# Reading a nanobody interface on acyl-CoA-binding protein

The target is a eukaryotic acyl-CoA-binding protein: MSLQEKFDQAAANVKNLKALPTYAQLLNLYAHFKQATVGDADPANRPGLLDLKGKAKFDAWHKLAGTSKEDAQKAYIEIVEGLIASIGLKE

The starting nanobody is: QVQLVESGGALVQPGGSLRLSCAASGFILSDYANRWYRQAPGKEREWVAGMSDILDLTSYEDSVKGRFTISRDDARNTVYLQMNSLKPEDTAVYYCNVDADEEYWGQGTQVTVSS

In silico complex, binder last:
């Protein structure tokens, strides 16, 4: 399978985890997915003071600045594989 | 000061429906991960359902999928568990859980499914 195909499968597997990942794991997944699909977060788009969830998501993504999309895909796949090992997949 | 208060637990006949509520104060539920757990007599606490807007995920334990629905009313800062087609094996104390920098738990509400 190509890297892109592995990345797409990993994203699909997140939807099939046996339980909801932790808050920290959810942010880490979000950040790597955004870095892999969009690239570096734009500081001009940081959400305002009242949007604590949006700020947490943006700040997690922004910490990955400088990581190539390819490297972010690889990291995302490894993170999802780790979650499958610890949480398990449905079925 | 953070508080989670569950309500809505009752005695109900098999096949019945019930809606549990968990009202939160001291934080905003939609910022974090929200979960329901349950604990039947003599058994370990088990996860039932969870939701988070971080990845727009909603997930259910297999035995409740299709029967239970987790939802949230952000204006009331309250998370719900709608339970349909209840079975005797759903009998348990149901706990609200919020996963943030730390985990927070409510006191539980008793659901009993019996004829």
């Amino acid at each position: 399978m190509s890297l892109q195909e592995k990345f797409d499968q990993a994203a699909a597997n997140v939807k099939n985890l046996k339980a909801l990942p932790t808050y920290a794991q959810l942010l880490n997944l979000y950040a790597h997915f955004k870095q892999a699909t969009v690239g570096d977060a734009d500081p001009a788009n940081r959400p305002g003071l009242l949007d604590l969830k949006g700020k947490a998501k943006f700040d997690a993504w922004h910490k990955l600045a400088g990581t190539s999309k390819e490297d972010a895909q690889k990291a995302y796949i490894e993170i999802v594989e780790g979650l499958i090992a610890s949480i398990g997949l449905k079925e | 000061q953070v508080q989670l208060v569950e309500s809505g637990g009752a005695l109900v006949q098999p096949g019945g429906s019930l809606r549990l509520s968990c009202a939160a104060s001291g934080f905003i539920l939609s910022d974090y991960a929200n979960r329901w757990y349950r604990q039947a007599p003599g058994k370990e606490r088990e996860w039932v359902a969870g939701m988070s807007d971080i990845l727009d995920l909603t997930s259910y334990e297999d035995s409740v999928k299709g029967r239970f629905t987790i939802s949230r009313d952000d204006a009331r800062n309250t998370v719900y568990l709608q339970m349909n087609s209840l079975k005797p094996e759903d009998t348990a104390v149901y706990y609200c859980n919020v996963d943030a920098d730390e985990e927070y738990w409510g006191q539980g509400t008793q659901v009993t499914v019996s004829s």

The site centers on a helical stretch of the target that presents Tyr23, Leu26, Leu27, Leu29 and Tyr30. A loop carrying Lys18 through Thr22 leads into it, and the target's Lys15, Lys53, Lys57 and Lys90 add positive charge around it. The nanobody meets this surface with all three of its binding loops (CDRs) and part of its framework.

Numbering is sequential along each chain and follows no antibody scheme. Every change is made in the nanobody and compared with the baseline, the best design so far. All structures and binding effects here are computed predictions, and none has been measured.

## Round 1: What do Ser30Asn and Ser52Asp do together?

Prediction: the modelled interaction gets much weaker.

In the baseline, Ser30 in CDR1 grazes target Lys53, and Ser52 in CDR2 rests on target Leu20. The variant has no reliable binding pose. A charge beside leucine may be costly, but either change could be responsible.

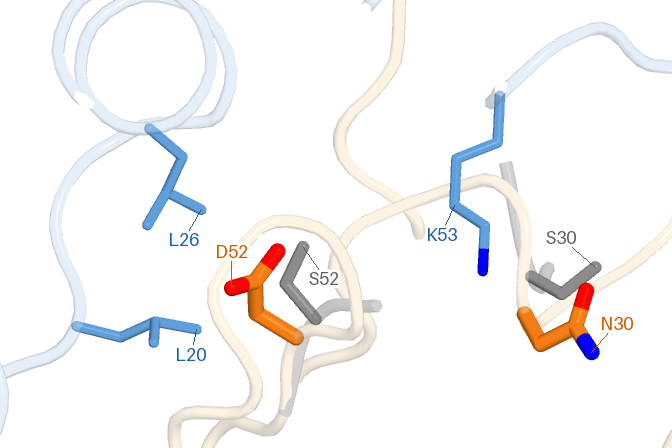
Ser30Asn and Ser52Asp near target Leu20, Leu26 and Lys53, with old side chains in gray, new ones in orange and target residues in blue. In every panel, a dashed line is a polar contact in that particular model; the description keeps to bonds found in a majority of the models.

## Round 2: How does Ala33Val fare?

Prediction: the modelled interaction becomes much stronger, and this variant is the new baseline.

Ala33 in CDR1 only brushes target Leu20, Tyr23 and Leu26. Valine packs against that tyrosine, as the nanobody's Asp101 now does too, although its Arg35 loses a hydrogen bond to the backbone of target Leu20. The extra methyl groups probably fill spare hydrophobic space.

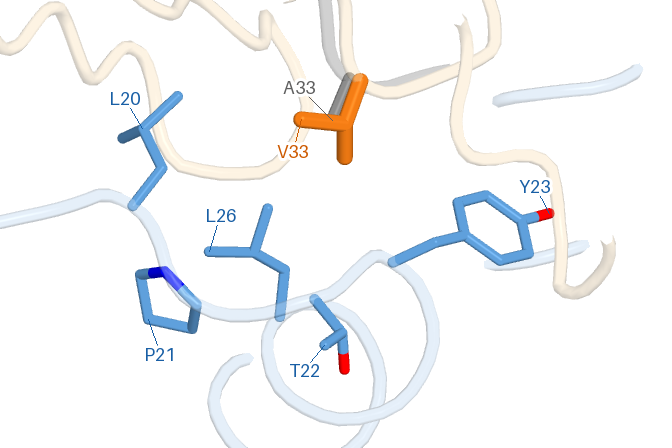
Ala33Val beside target Leu20, Pro21, Thr22, Tyr23 and Leu26.

## Round 3: What follows from Leu57Phe?

Prediction: a much weaker modelled interaction.

Leu57 in CDR2 lies against target Lys15 and Leu20. Phenylalanine keeps those contacts and reaches target Val14 and Pro21. The nanobody also gains a backbone hydrogen bond from Leu55 to target Lys15, while losing one from Ser59 to the backbone of target Lys18. These contacts do not explain so large a drop.

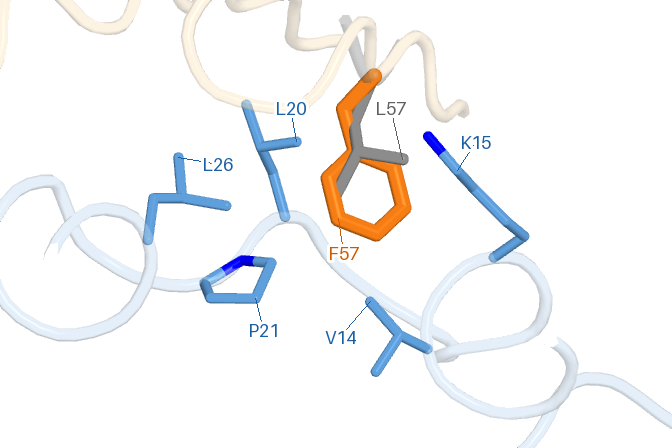
Leu57Phe with target Val14, Lys15, Leu20, Pro21 and Leu26.

## Round 4: What does Leu55Ala do?

Prediction: the modelled interaction weakens sharply.

Leu55 in CDR2 nestles against target Leu26, Leu29 and Tyr30. With alanine, no convincing pose emerges. A lone methyl group is probably too short to cover this hydrophobic patch.

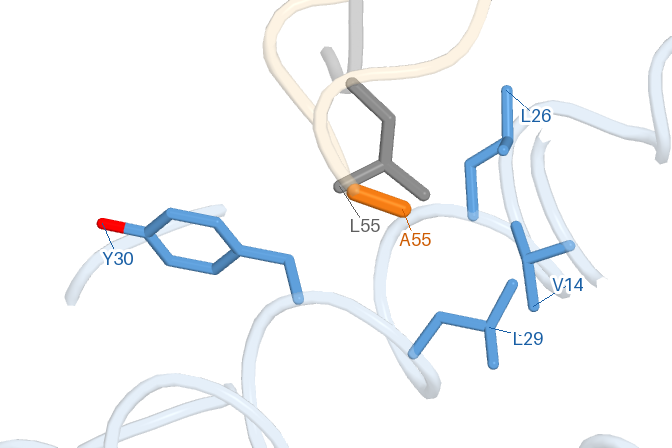
Leu55Ala near target Val14, Leu26, Leu29 and Tyr30.

## Round 5: What is the effect of Asp99Met?

Prediction: the modelled interaction is far weaker.

Asp99 in CDR3 sits against target Tyr23 and hydrogen-bonds to its backbone. Aspartate is well suited to capping exposed backbone NH groups at the start of a helix. Methionine is a poor substitute in that role, which may be why the pose becomes uncertain.

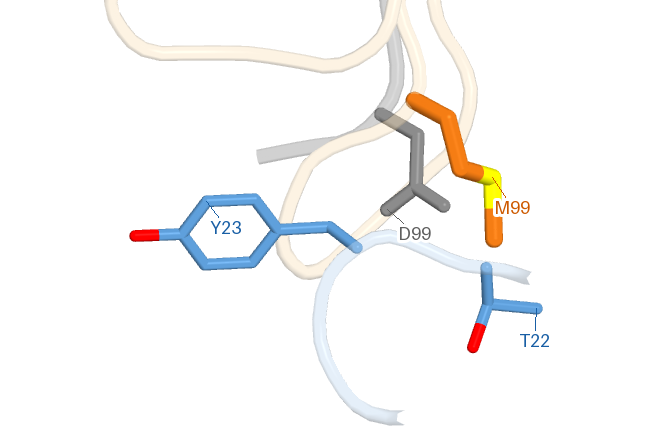
Asp99Met beside target Thr22 and Tyr23.

## Round 6: How do Ser30Ala and Asp53Glu combine?

Prediction: the modelled interaction gets weaker.

Ala30 skims target Lys53 just as serine does. In CDR2, Asp53 both packs against that lysine and forms a salt bridge with it. Glutamate keeps only the salt bridge, and the nanobody's Ile54 loses its packing there too. The longer acid may fit less snugly, though neither change is isolated.

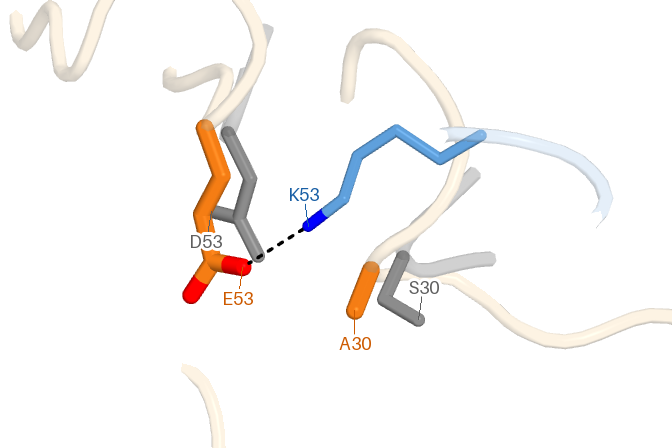
Ser30Ala and Asp53Glu around target Lys53.

## Round 7: What happens with Ala100Pro?

Prediction: a large loss of strength in the modelled interaction.

Ala100 in CDR3 makes only glancing contact with target Tyr23, yet the proline variant has no dependable pose. Proline restricts the backbone and removes its NH, so it may distort the loop that positions the nanobody's Asp99.

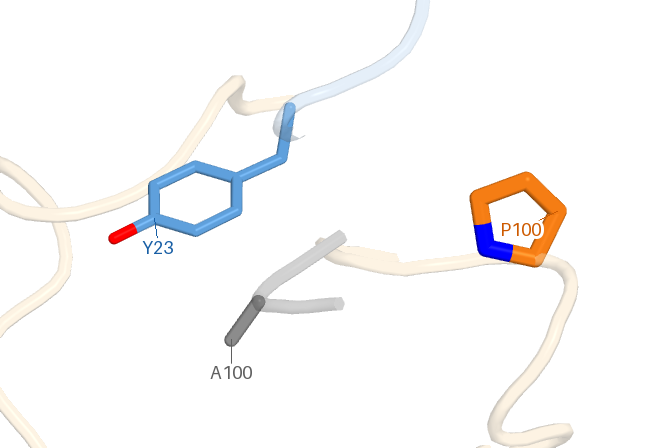
Ala100Pro near target Tyr23, with the variant laid onto the earlier design's pose.

## Round 8: What comes of Glu102Arg?

Prediction: the modelled interaction stays about the same, and the baseline is kept.

Neither side chain at this CDR3 position makes lasting contact with the target, which likely explains why reversing the charge matters so little. Its neighbor Asp101 stops packing against target Tyr23 at no evident cost.

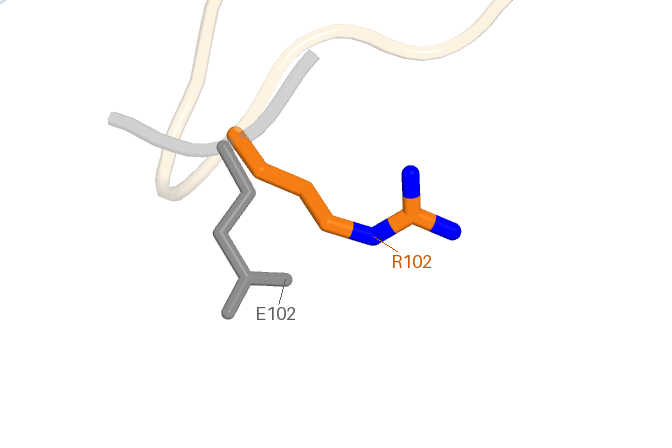
Glu102Arg, with no target residue close enough to be drawn.

## Round 9: Where does Ser52Asn lead?

Prediction: the modelled interaction gets stronger, so Asn52 joins Val33 in the baseline.

Ser52 by now only grazes target Leu20 and Leu26, whereas asparagine packs against Leu26. The nanobody's Ser59 trades its hydrogen bond to the backbone of target Lys18 for one to target Lys90, and its Ile54 loses packing with target Lys53. Asparagine seems to offer extra reach without the charge of the aspartate in round 1.

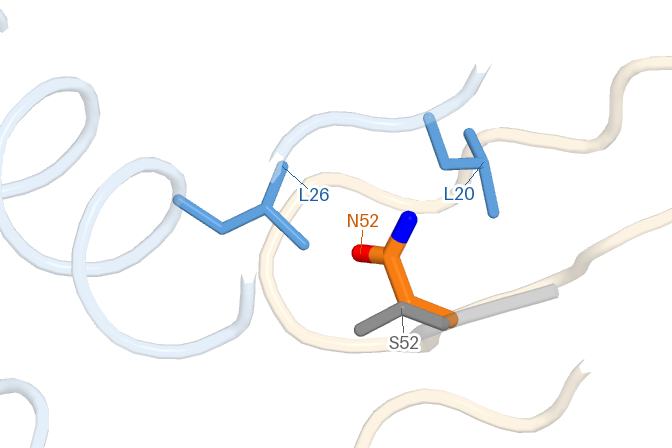
Ser52Asn beside target Leu20 and Leu26.

## Round 10: What do Ile54Val and Ala100Ser do as a pair?

Prediction: the modelled interaction comes out much weaker.

Like isoleucine, Val54 in CDR2 contacts target Tyr23, Leu26 and Leu27 and makes a backbone hydrogen bond to target Lys57. Ser100 still just brushes target Tyr23, and the nanobody's Arg35 regains its bond to the backbone of target Leu20. Valine may fill the space less well, but the contacts leave the loss unexplained.

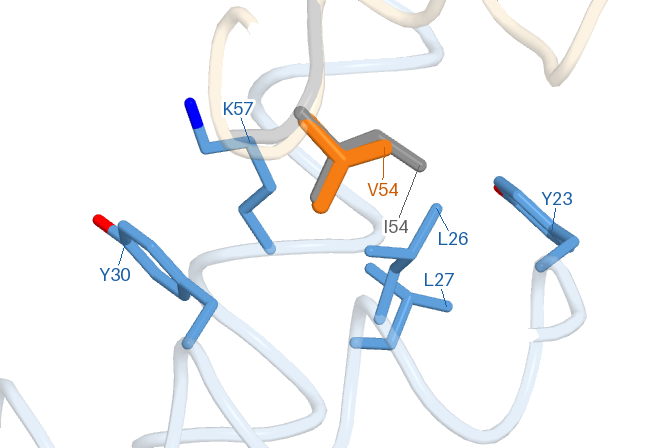
Ile54Val among target Tyr23, Leu26, Leu27, Tyr30 and Lys57.

## Round 11: How do Leu55Lys and Asp101Leu fare?

Prediction: the modelled interaction falls off steeply.

The baseline has Leu55 on target Leu26, Leu29 and Tyr30, and Asp101 in CDR3 on target Tyr23. The variant settles into no clear pose. Placing lysine's charge on a hydrophobic patch is a plausible cause, though Leu101 may contribute.

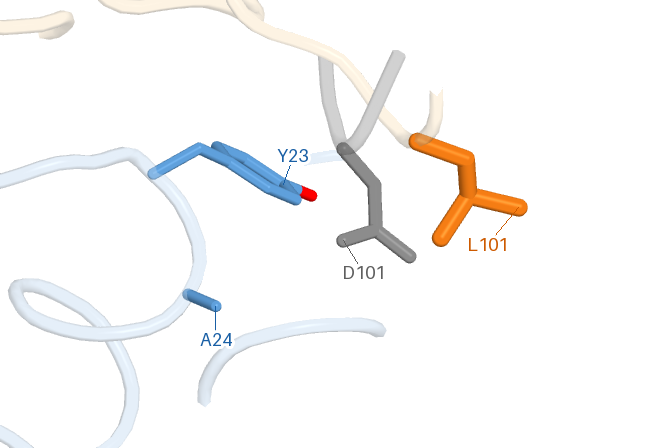
Asp101Leu near target Tyr23 and Ala24, with the variant laid onto the earlier design's pose.

## Round 12: What does Asp101Asn do?

Prediction: the modelled interaction is essentially unchanged, and the baseline keeps Asp101.

Asparagine leans on target Tyr23 just as aspartate does. The two are similar in shape, so this contact appears not to need a negative charge.

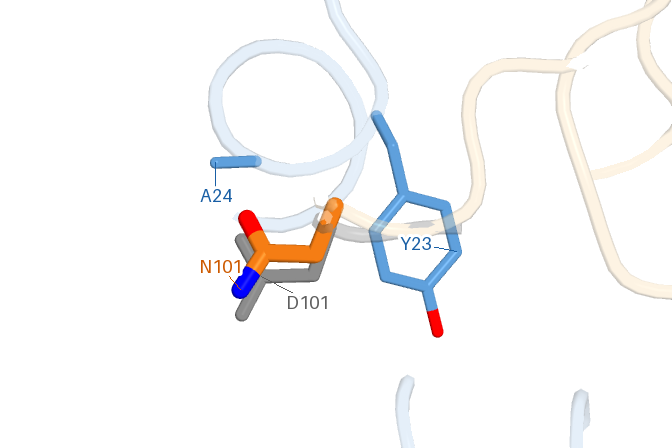
Asp101Asn beside target Tyr23 and Ala24.

## Round 13: What is the effect of Asp31Glu?

Prediction: the modelled interaction weakens.

Asp31 in CDR1 packs against target Lys53. Glutamate keeps that contact and also reaches target Leu52, so the contacts offer no clear reason for the decline. Ordering a longer, more flexible side chain may cost more than the added contact returns.

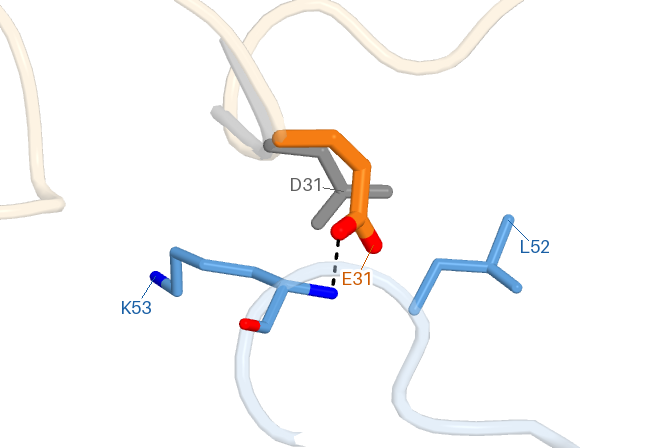
Asp31Glu with target Leu52 and Lys53.

## Round 14: What happens with Asp99Ile?

Prediction: the modelled interaction gets far weaker.

Asp99 lies against target Thr22 and Tyr23, bonded to the tyrosine's backbone. Isoleucine, like methionine earlier, leaves the pose unresolved. The shared result suggests that hydrophobic bulk cannot replace this hydrogen bond.

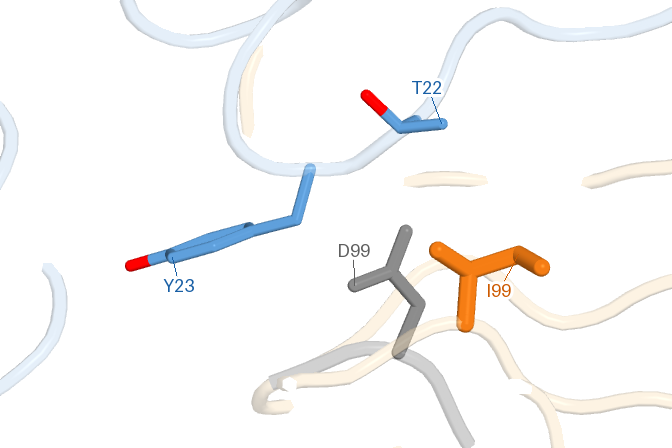
Asp99Ile beside target Thr22 and Tyr23.

## Round 15: How do Asp31Glu and Asp99Ile behave together?

Prediction: a far weaker modelled interaction.

These changes replace the aspartates that meet target Lys53 and the backbone of target Tyr23, and no trustworthy pose results. Each is unfavorable alone, and Asp99Ile by itself is enough to unsettle the pose.

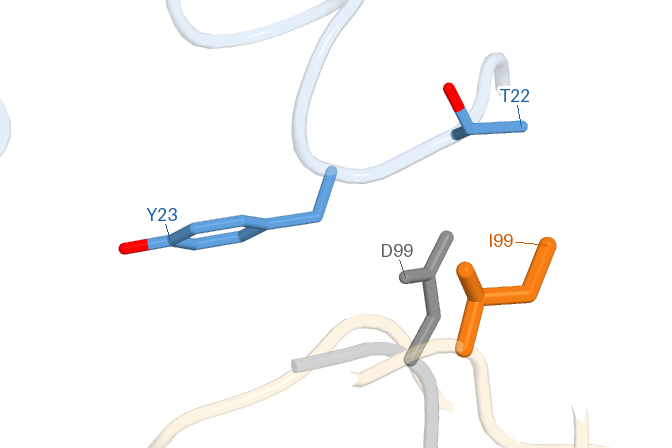
Asp99Ile, one change of the pair, near target Thr22 and Tyr23.

## Round 16: What follows from Arg35Glu and Asp53Gly?

Prediction: the modelled interaction loses much of its strength.

Arg35 in CDR1 hydrogen-bonds to the backbone of target Pro21, and Asp53 pairs with target Lys53. The variant has no well-defined pose. Glutamate cannot donate arginine's hydrogen bond, while glycine removes the salt bridge and may loosen CDR2, so either could be the cause.

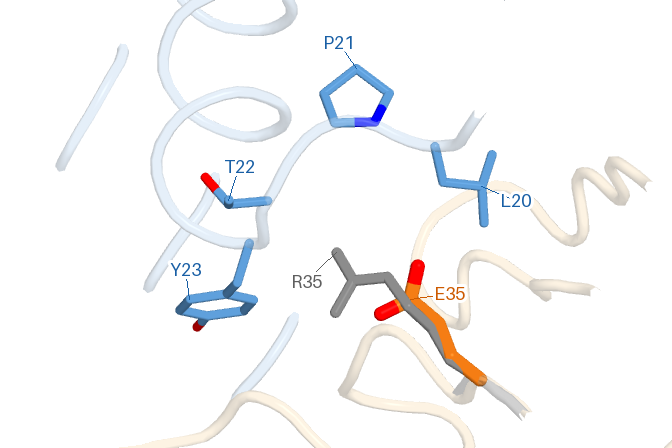
Arg35Glu near target Leu20, Pro21, Thr22 and Tyr23, with the variant laid onto the earlier design's pose.

## Round 17: What do Arg35Ser and Leu57Phe do together?

Prediction: the modelled interaction grows stronger, and both changes enter the baseline.

Ser35 gives up arginine's bond to target Pro21 and only skims target Leu20. Phe57 adds target Val14 to leucine's contacts with target Lys15 and Leu20. The nanobody's Val33 now packs against target Leu20 and Leu26, and its framework Trp47 reaches target Leu20, which Ser59 leaves. Its Lys65 is also no longer close to the like charge of target Lys90.

Leu57Phe alone is strongly unfavorable in round 3, so context matters. Removing the bulky arginine may let the surfaces settle together, but Asn52 has also arrived since then, and neither new change can take sole credit.

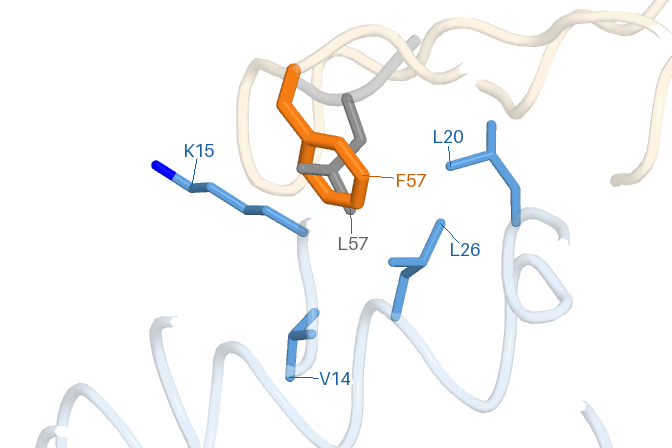
Leu57Phe with target Val14, Lys15, Leu20 and Leu26.

## Round 18: How do Asp53Glu and Leu55Phe fare?

Prediction: the modelled interaction drops markedly in strength.

In the baseline, Asp53 holds target Lys53, and Leu55 covers target Leu26, Leu29 and Tyr30. The variant yields no credible pose. Phenylalanine may be too bulky for leucine's spot, but Glu53 also appears in the weaker variant of round 6, so the cause is unsettled.

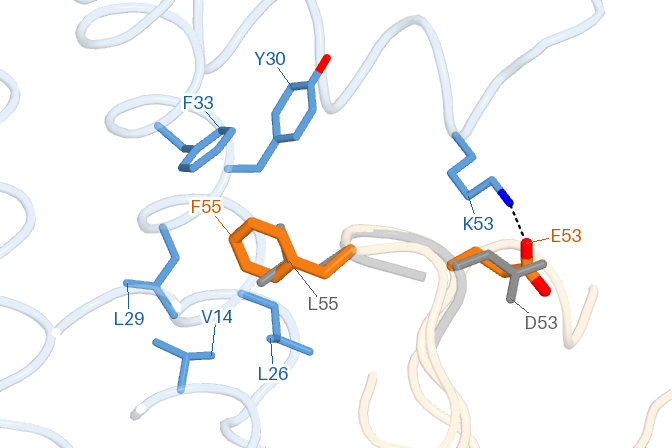
Asp53Glu and Leu55Phe near target Val14, Leu26, Leu29, Tyr30, Phe33 and Lys53.

## Round 19: What does Asn52Ser do?

Prediction: the modelled interaction becomes much weaker.

Serine only brushes target Leu26, where asparagine packs. The nanobody's Val33 loses target Leu26, Trp47 loses target Lys18, and Ile54 loses its backbone bond to target Lys57. Its Leu55 gains a backbone bond to target Lys15, but its Lys65 again approaches target Lys90. These scattered shifts suggest that Asn52 helps seat the whole nanobody.

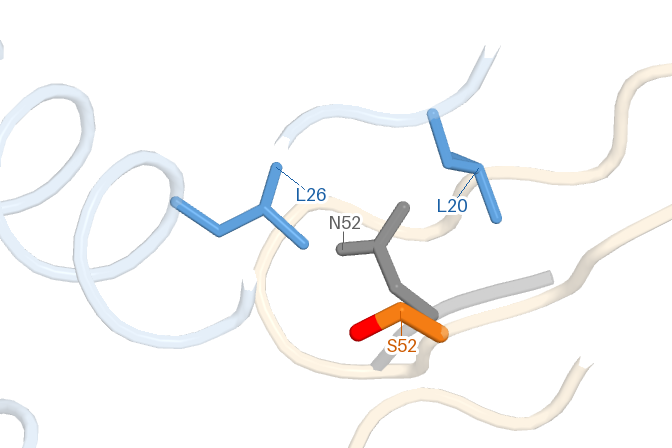
Asn52Ser beside target Leu20 and Leu26.

## The resulting design

The best design comes from round 17 and carries Ala33Val, Arg35Ser, Ser52Asn and Leu57Phe. Its modelled interaction is much stronger than the starting nanobody's, and its interface is predicted with confidence.

Its sequence is: QVQLVESGGALVQPGGSLRLSCAASGFILSDYVNSWYRQAPGKEREWVAGMNDILDFTSYEDSVKGRFTISRDDARNTVYLQMNSLKPEDTAVYYCNVDADEEYWGQGTQVTVSS

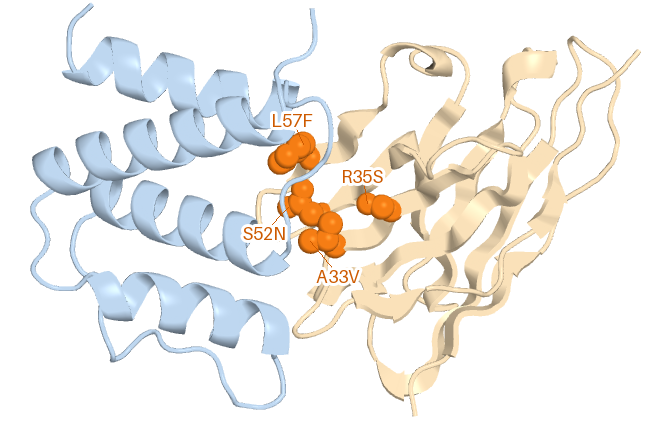
The final complex, with the target in pale blue, the nanobody in pale orange and side chains that differ from the start as orange spheres.

## What this target wants from a binder

The predictions favor closely fitted hydrophobic side chains over target Leu20, Tyr23, Leu26, Leu27, Leu29 and Tyr30. The nanobody supplies Val33, Ile54 and Leu55, supported by Tyr32 and Trp47, with neutral Asn52 reaching target Leu26. Phe57 against target Val14, Lys15 and Leu20 is favored only alongside Ser35 and Asn52.

Around this core, the predictions favor short acids: Asp99 at the backbone of target Tyr23, and Asp31 and Asp53 at target Lys53. The nanobody's Ser59 and the backbone of its Tyr60 add hydrogen bonds to target Lys90. Charge at nanobody positions 101 and 102 seems to matter little.

In the nanobody, the predictions argue against alanine at 55, hydrophobic replacements at 99, proline at 100, glutamate at 31 and a return to serine at 52. Charge at 52 or 55, phenylalanine at 55, valine at 54, glutamate at 35 and replacing Asp53 also look risky, though that evidence comes only from paired changes.